Interviewer: The target is the UPF0178 protein GCM10010918_06670 from Bacillales: MQVSKPTIVVDGDACPVKTEIAQVARAYETPVLMVSSYDHRLEAQPGVRVIQVDSSDQSVDLYIVNHIVKGDIVITQDFGLACIAIGKGAVVLSNRGETYSDANIDYLMERRHESAKKRRGGGKTKGPKAMTQDDRDRFQQKLTKVLRNLQEKEDI

The starting minibinder has 71 residues: QSELVRELKKIIKRFLRVLKSYGIDSEDLKKFLKKILKYFEKMSSEEKSEFLKKFRKEFRKLKRILKKLNQ

Structure prediction before any mutation:
Amino acid sequence: MQVSKPTIVVDGDACPVKTEIAQVARAYETPVLMVSSYDHRLEAQPGVRVIQVDSSDQSVDLYIVNHIVKGDIVITQDFGLACIAIGKGAVVLSNRGETYSDANIDYLMERRHESAKKRRGGGKTKGPKAMTQDDRDRFQQKLTKVLRNLQEKEDI
Amino acid sequence: QSELVRELKKIIKRFLRVLKSYGIDSEDLKKFLKKILKYFEKMSSEEKSEFLKKFRKEFRKLKRILKKLNQ
Repeated sequence: MQVSKPTIVVDGDACPVKTEIAQVARAYETPVLMVSSYDHRLEAQPGVRVIQVDSSDQSVDLYIVNHIVKGDIVITQDFGLACIAIGKGAVVLSNRGETYSDANIDYLMERRHESAKKRRGGGKTKGPKAMTQDDRDRFQQKLTKVLRNLQEKEDI
Repeated sequence: QSELVRELKKIIKRFLRVLKSYGIDSEDLKKFLKKILKYFEKMSSEEKSEFLKKFRKEFRKLKRILKKLNQ
């Protein structure tokens, strides 16, 4: 029996890279399921199914846990959801494309080693850091690598 | 600091036990949590305290999710 094509499952309320997900998924013909609460309006896109759940606590997480299967790709910043998804055999990515797998955990946890303080601020600092285009490009590259690796494994 | 490490180990054991009771028993998850523990051991005392507070919150959230699945 052939393993069914994986689905990319997204916590839609918190995800800043929805466009990037849809673009990469379309290129690899990978279905996307975006789950959001009624507080967050999402428009359907080709290849993207939107599921809206009520705004009660954990409704999005509960829906995702109930609908992921082994081999799916889960995109979340929620640690508890990530643990359940890993335990169910999914590949889990952060909103910045970092994998919660063994190979990439060090990037998620060792951010305290950063000691490079800008020598001279430049004078036009900004408030909370938004995602840059470089951040979005890196996310696309990391998600692409995940999808490509899954297709190569299927060919074997 | 060994006290905080011991406390995280206890929470991780409970985490795995609860997940196993719901049919979730995975080597990948065990490896992931072991890496988290190693990273935790390198944190400062202040960082350990903040991480542990956050981890307890995540464990409570996890338990509520799992309880709803069983209904």

Where do they meet?

Designer: On a mostly helical target patch, where hydrophobic F79, C83, I84 and I86 lie near acidic D61 and D78. The binder's second and third helices cover most of it. All structures and binding effects here come from computational prediction, not laboratory measurement.

Interviewer: How does the first round, S26A, R64K and L66E, look for binding?

Designer: Poor; predicted binding deteriorates sharply. In helix 3, K64 keeps the salt bridge to target D57 but loses arginine's hydrogen bond to Q58. E66 puts a charge where leucine grazed target I84, plausibly a cost. Loop residue 26 still meets target G87.

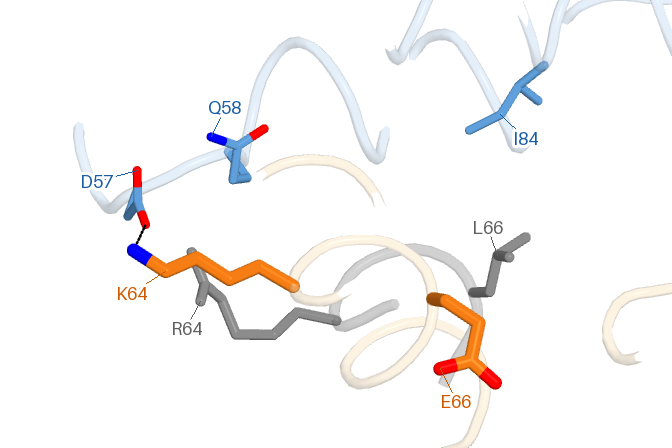
R64K and L66E near target D57, Q58 and I84, with old side chains gray, new ones orange and target residues blue. Each close-up shows one of several predicted models, with close polar atoms joined by dashes; the description keeps to bonds found in a majority of the models.

Interviewer: Do L29G, K31I and F55V impair binding?

Designer: Yes, severely, in the prediction. Glycine gives up helix 2's packing against target C83 and G87, and V55 cannot reach target F79, suggesting lost hydrophobic coverage. Position 31 has no stable contact either way.

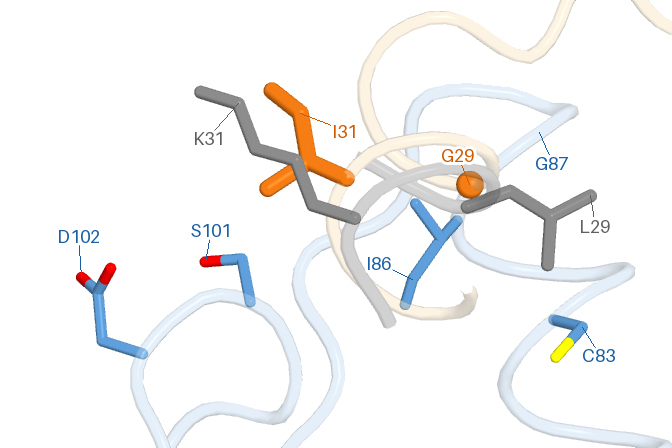
L29G and K31I with target C83, I86 and G87.

Interviewer: Do I24Q, L29W and K31Y leave the target bound more firmly?

Designer: No, far less firmly, as modelled. Binder I24 and L29 originally rest against target G87. Tryptophan might crowd that spot, but this variant cannot be placed reliably, so contacts offer no explanation.

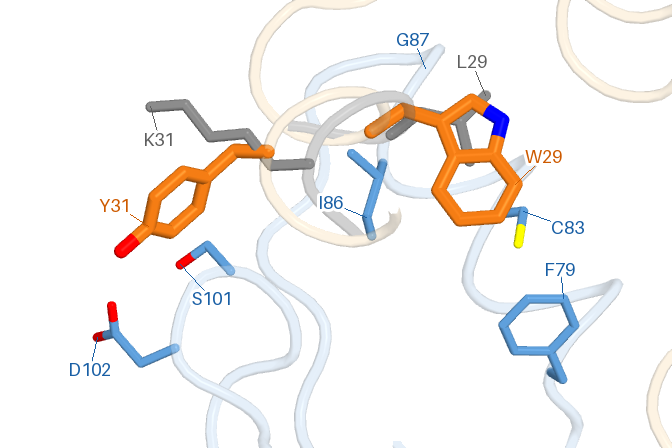
L29W and K31Y with target F79, C83, I86 and G87.

Interviewer: Predict how E58N, L62I and L69A affect complex formation.

Designer: It is predicted to be favoured, and this becomes the current lead. N58 still touches target F79 while removing a negative charge beside D78, probably easing repulsion. I62 keeps target G80 and I84, A69 largely withdraws, and binder K61 gains a salt bridge to target D61. No single swap can take the credit.

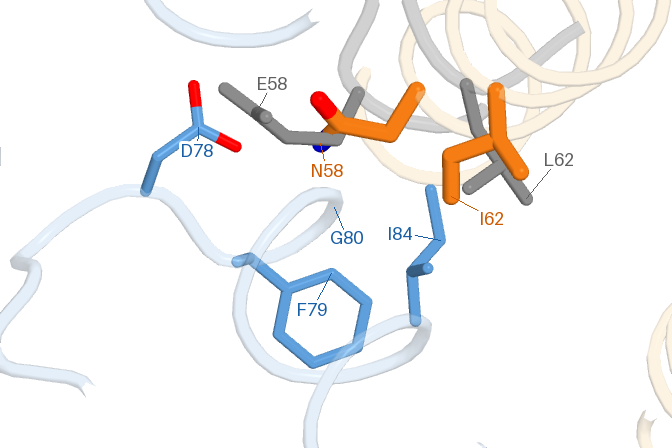
E58N and L62I with target D78, F79, G80 and I84.

Interviewer: Do K35L, Y39W and I65E make that a weaker binder?

Designer: Yes, weaker by prediction. L35 and W39 extend helix 2's contacts, including a hydrogen bond from W39 to target D106. But E65 trades packing on target Q58, D61, L62 and V65 for a hydrogen bond to S59. Losing that cover and adding charge near target D61 may outweigh the gains.

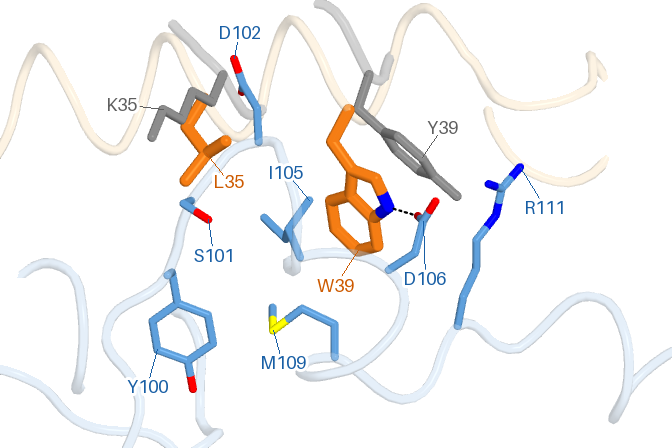
Y39W and K35L with target Y100, I105, D106 and M109.

Interviewer: Stronger or weaker with I62F, R64N and A69Q?

Designer: Neither; predicted binding is about equal. F62 reaches beyond target G80 and I84 to D61, V65, D78 and L81. Q69 meets target N66, and position 64 still only brushes Q58. Lost packing by binder S26, L29 and N58 may offset this.

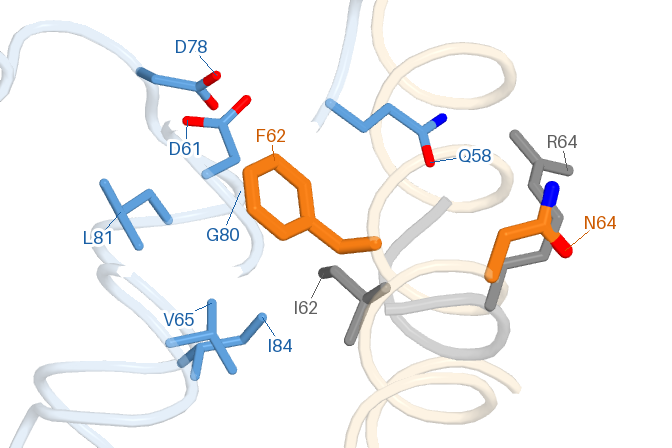
I62F and R64N with target Q58, D78, L81 and I84.

Interviewer: How does F51E look?

Designer: Unremarkable, with computed binding essentially unchanged. In the current lead this helix 3 phenylalanine has no steady partner. Glutamate forms a salt bridge with target R112, but such pairs often barely repay the cost of shedding water.

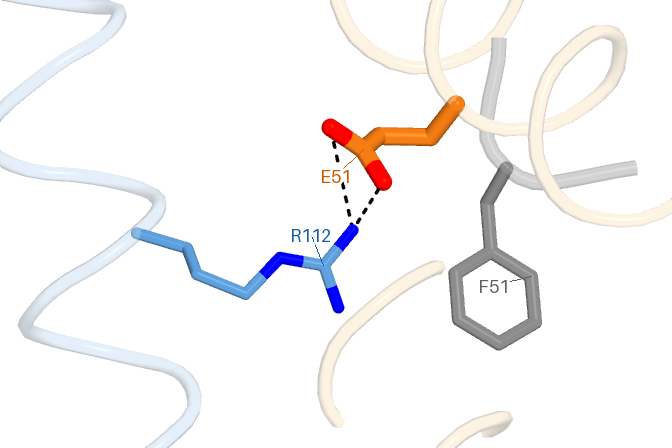
F51E with target R112.

Interviewer: Does I62W impair binding?

Designer: No, it improves predicted binding and becomes the current lead. Where isoleucine touches target G80 and I84, tryptophan also covers D61, V65, D78 and L81, and hydrogen-bonds to D78. Phenylalanine reaches the same residues but lacks the ring NH, which may be the difference, though it came with other swaps. Binder L19 and I24 also gain target I84, and Y22 bonds to target N66.

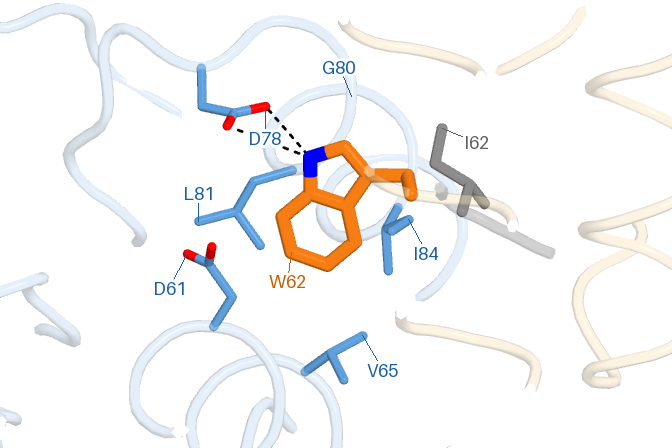
I62W with target D61, V65, D78, G80, L81 and I84.

Interviewer: Is the target held more firmly with E50D?

Designer: No, about as firmly, in the model. Neither acid at this helix 3 position engages the target steadily, so shortening it presumably matters little.

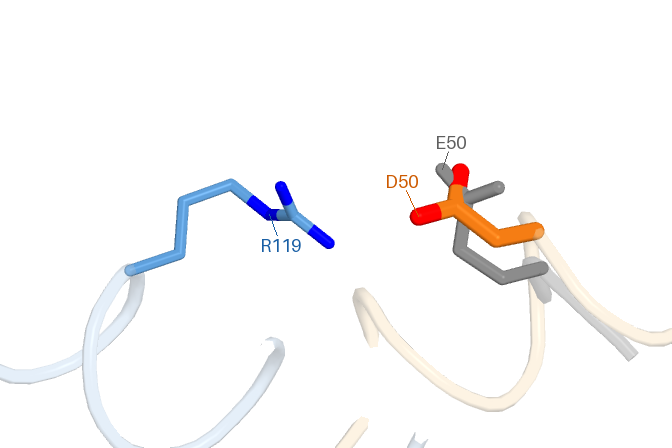
E50D with target R119.

Interviewer: What is the forecast for L19Q, F32L and W62I?

Designer: Complex formation is predicted to be strongly disfavoured. I62 loses tryptophan's broad packing and its bond to target D78. L32 keeps target Y100 but releases F79, C83 and I86, while Q19 in helix 1 only skims target I84. Together they appear to strip the hydrophobic centre.

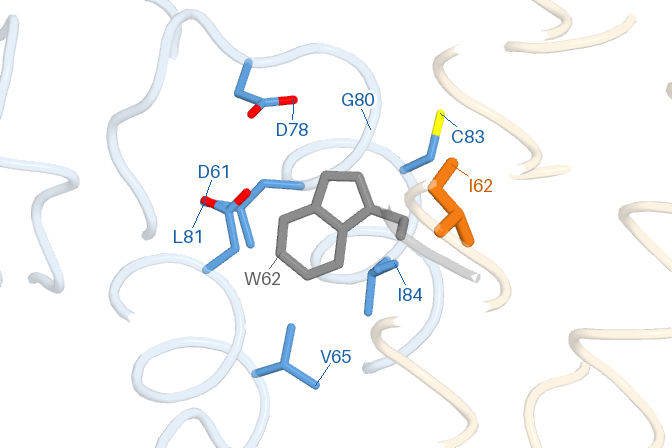
W62I with target D78, G80, C83 and I84.

Interviewer: Does I24V make it a weaker binder?

Designer: Not weaker, just equivalent, as computed. The shorter loop residue keeps target G87 and loses I84 and K88. A new hydrogen bond from binder Y22 to target K88 may compensate.

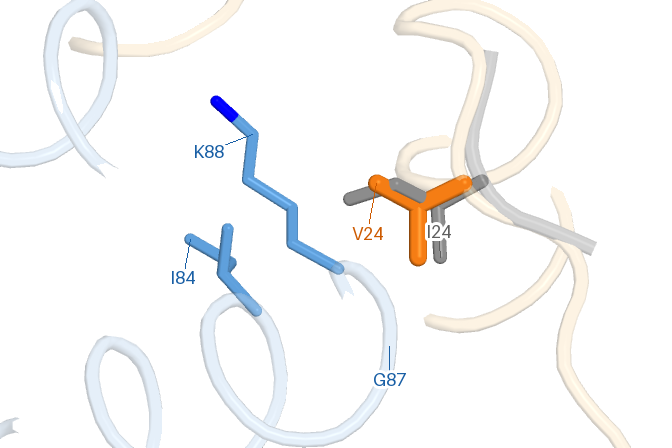
I24V with target I84, G87 and K88.

Interviewer: Pick the word for Y22Q: stronger or weaker?

Designer: Neither; about equal in the prediction. The helix 1 tyrosine lies against target V65 and hydrogen-bonds to its backbone and to N66. Glutamine keeps none of this, so those contacts seem dispensable.

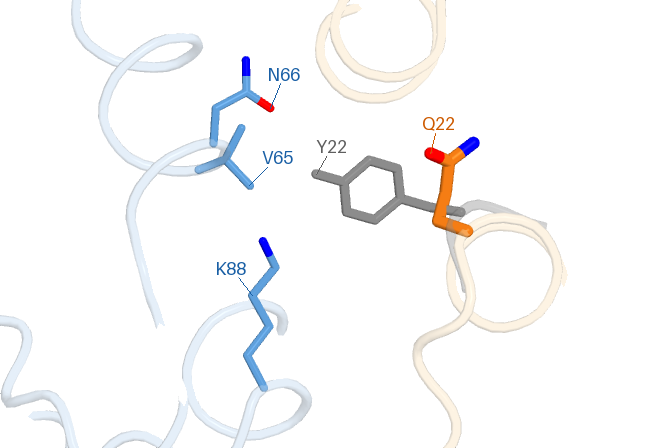
Y22Q with target V65, N66 and K88.

Interviewer: How does the round with I36L, N58H and I65N look?

Designer: Poor; modelled binding falls steeply. L36 keeps target F79 but loses I105. H58 still bonds to target D78, but not to the G80 backbone. N65 retains only target L62, dropping Q58 and D61. Polarity at 65 is again a suspect, though not isolated.

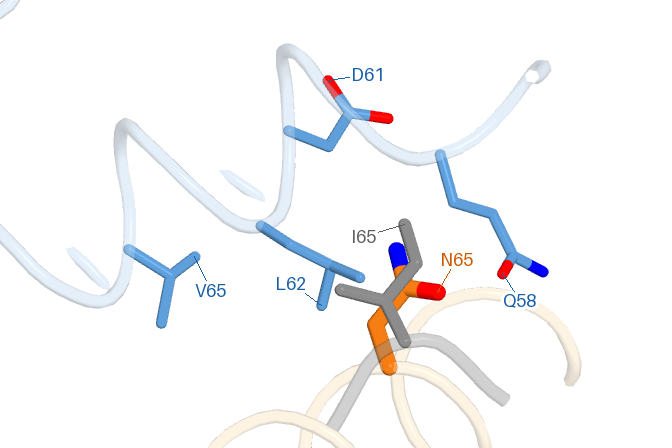
I65N with target Q58, D61, L62 and V65.

Interviewer: Do I36W, M43Q and A69G impair binding?

Designer: No; binding is expected to stay intact. W36 keeps target F79 and I105 and adds M109, so there seems to be room for bulk. Loop residue 43 loses only a glancing touch on target R111, and position 69 remains marginal.

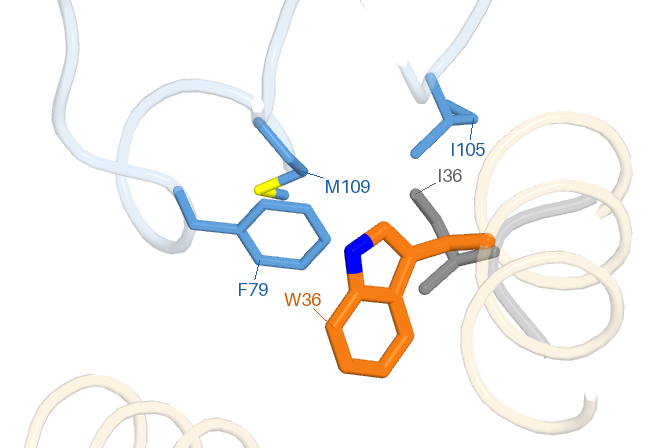
I36W with target F79, I105 and M109.

Interviewer: I'm curious whether I24F, F55V and N58L hold the target more firmly than the current lead does.

Designer: No, less firmly, by prediction. F24 keeps isoleucine's partners, but V55 again loses target F79. L58 picks up F79 while forfeiting the hydrogen bonds to target D78 and G80, which a hydrocarbon side chain cannot make. Either loss could matter.

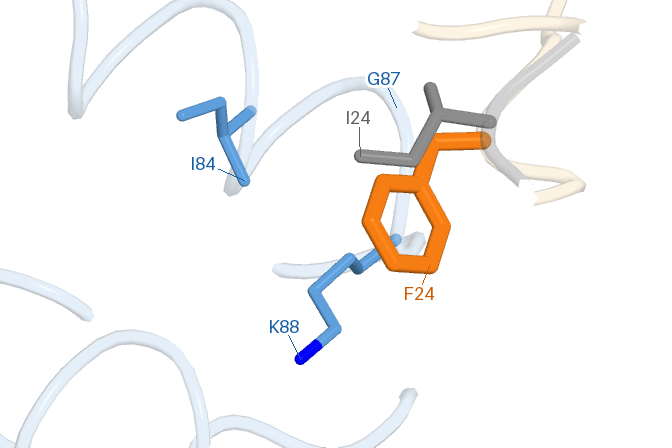
I24F with target I84, G87 and K88.

Interviewer: Predict the outcome of L33F, F55M and W62I.

Designer: Complex formation is predicted to be disfavoured. Position 33 shifts from target F79 to C83, and M55 still reaches F79. I62 shrinks back to target G80 and I84, a likely cause given tryptophan's advantage as a lone swap.

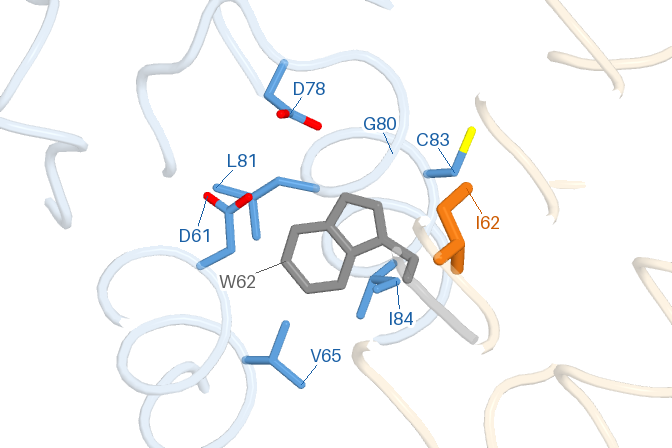
W62I with target D61, V65, D78 and I84.

Interviewer: Might Y22E make this a weaker binder?

Designer: Not weaker; the model finds it equivalent. Like glutamine, glutamate lets go of target V65 and N66, further suggesting that tyrosine's hydrogen bonds contribute little overall.

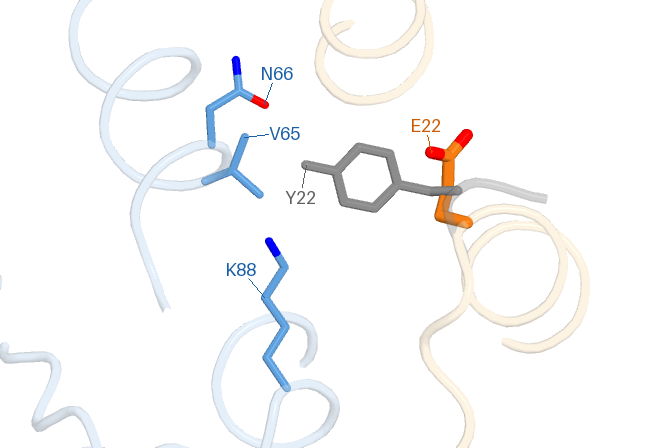
Y22E with target V65, N66 and K88.

Interviewer: And L29I, I65F and A69Q: stronger or weaker?

Designer: Weaker, as predicted. I29 adds target I86 and G87 to its C83 contact, and Q69 settles against target L62. But F65 loses target Q58 and D61 and merely grazes L62, hinting that shape matters there as well as hydrophobicity.

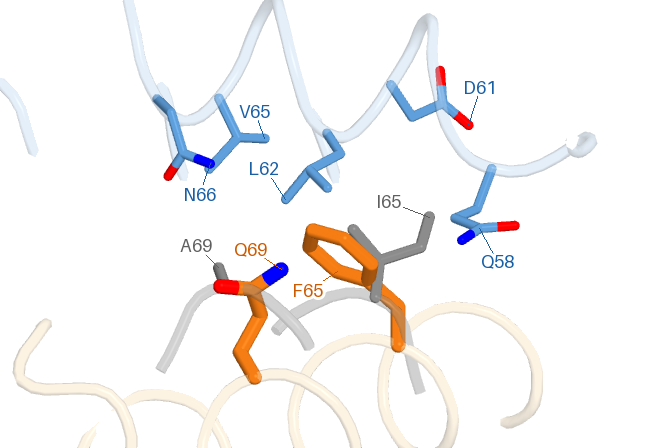
I65F and A69Q with target Q58, D61, L62 and N66.

Interviewer: Which design comes out best overall?

Designer: The predictions favour the one carrying E58N, L62W and L69A relative to the start: QSELVRELKKIIKRFLRVLKSYGIDSEDLKKFLKKILKYFEKMSSEEKSEFLKKFRKNFRKWKRILKKANQ

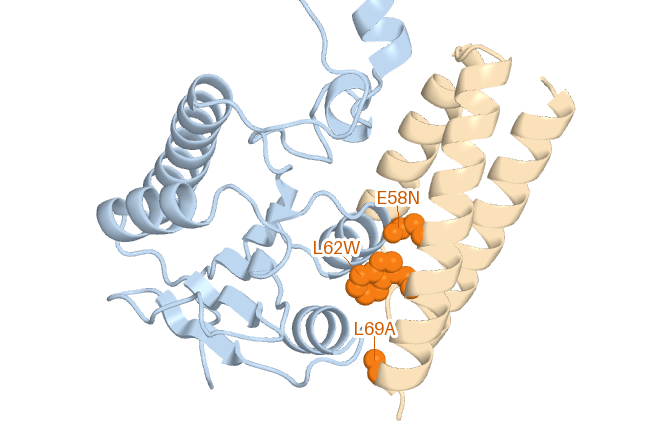
The final complex, target pale blue and binder pale orange, with E58N, L62W and L69A as orange spheres.

Interviewer: So what does this target want from a binder?

Designer: The predictions most clearly favour tryptophan at binder position 62, covering the surface around target G80, L81 and I84 while hydrogen-bonding to D78. Nearby, they favour a neutral hydrogen-bonding residue at 58, with binder K61 pairing with target D61 and D78.

They also favour keeping the binder's hydrophobic L29, F32 and F55 over the target's F79 and C83 patch, and branched I65 against target L62, although that evidence comes from combined swaps. Binder positions 22, 24, 50 and 51 tolerate the single swaps tried, so an extra contact need not mean better predicted binding. The changes to avoid, on these predictions, are shrinking the central aromatics, making 65 polar or bulky, and placing acids beside target D61 or D78.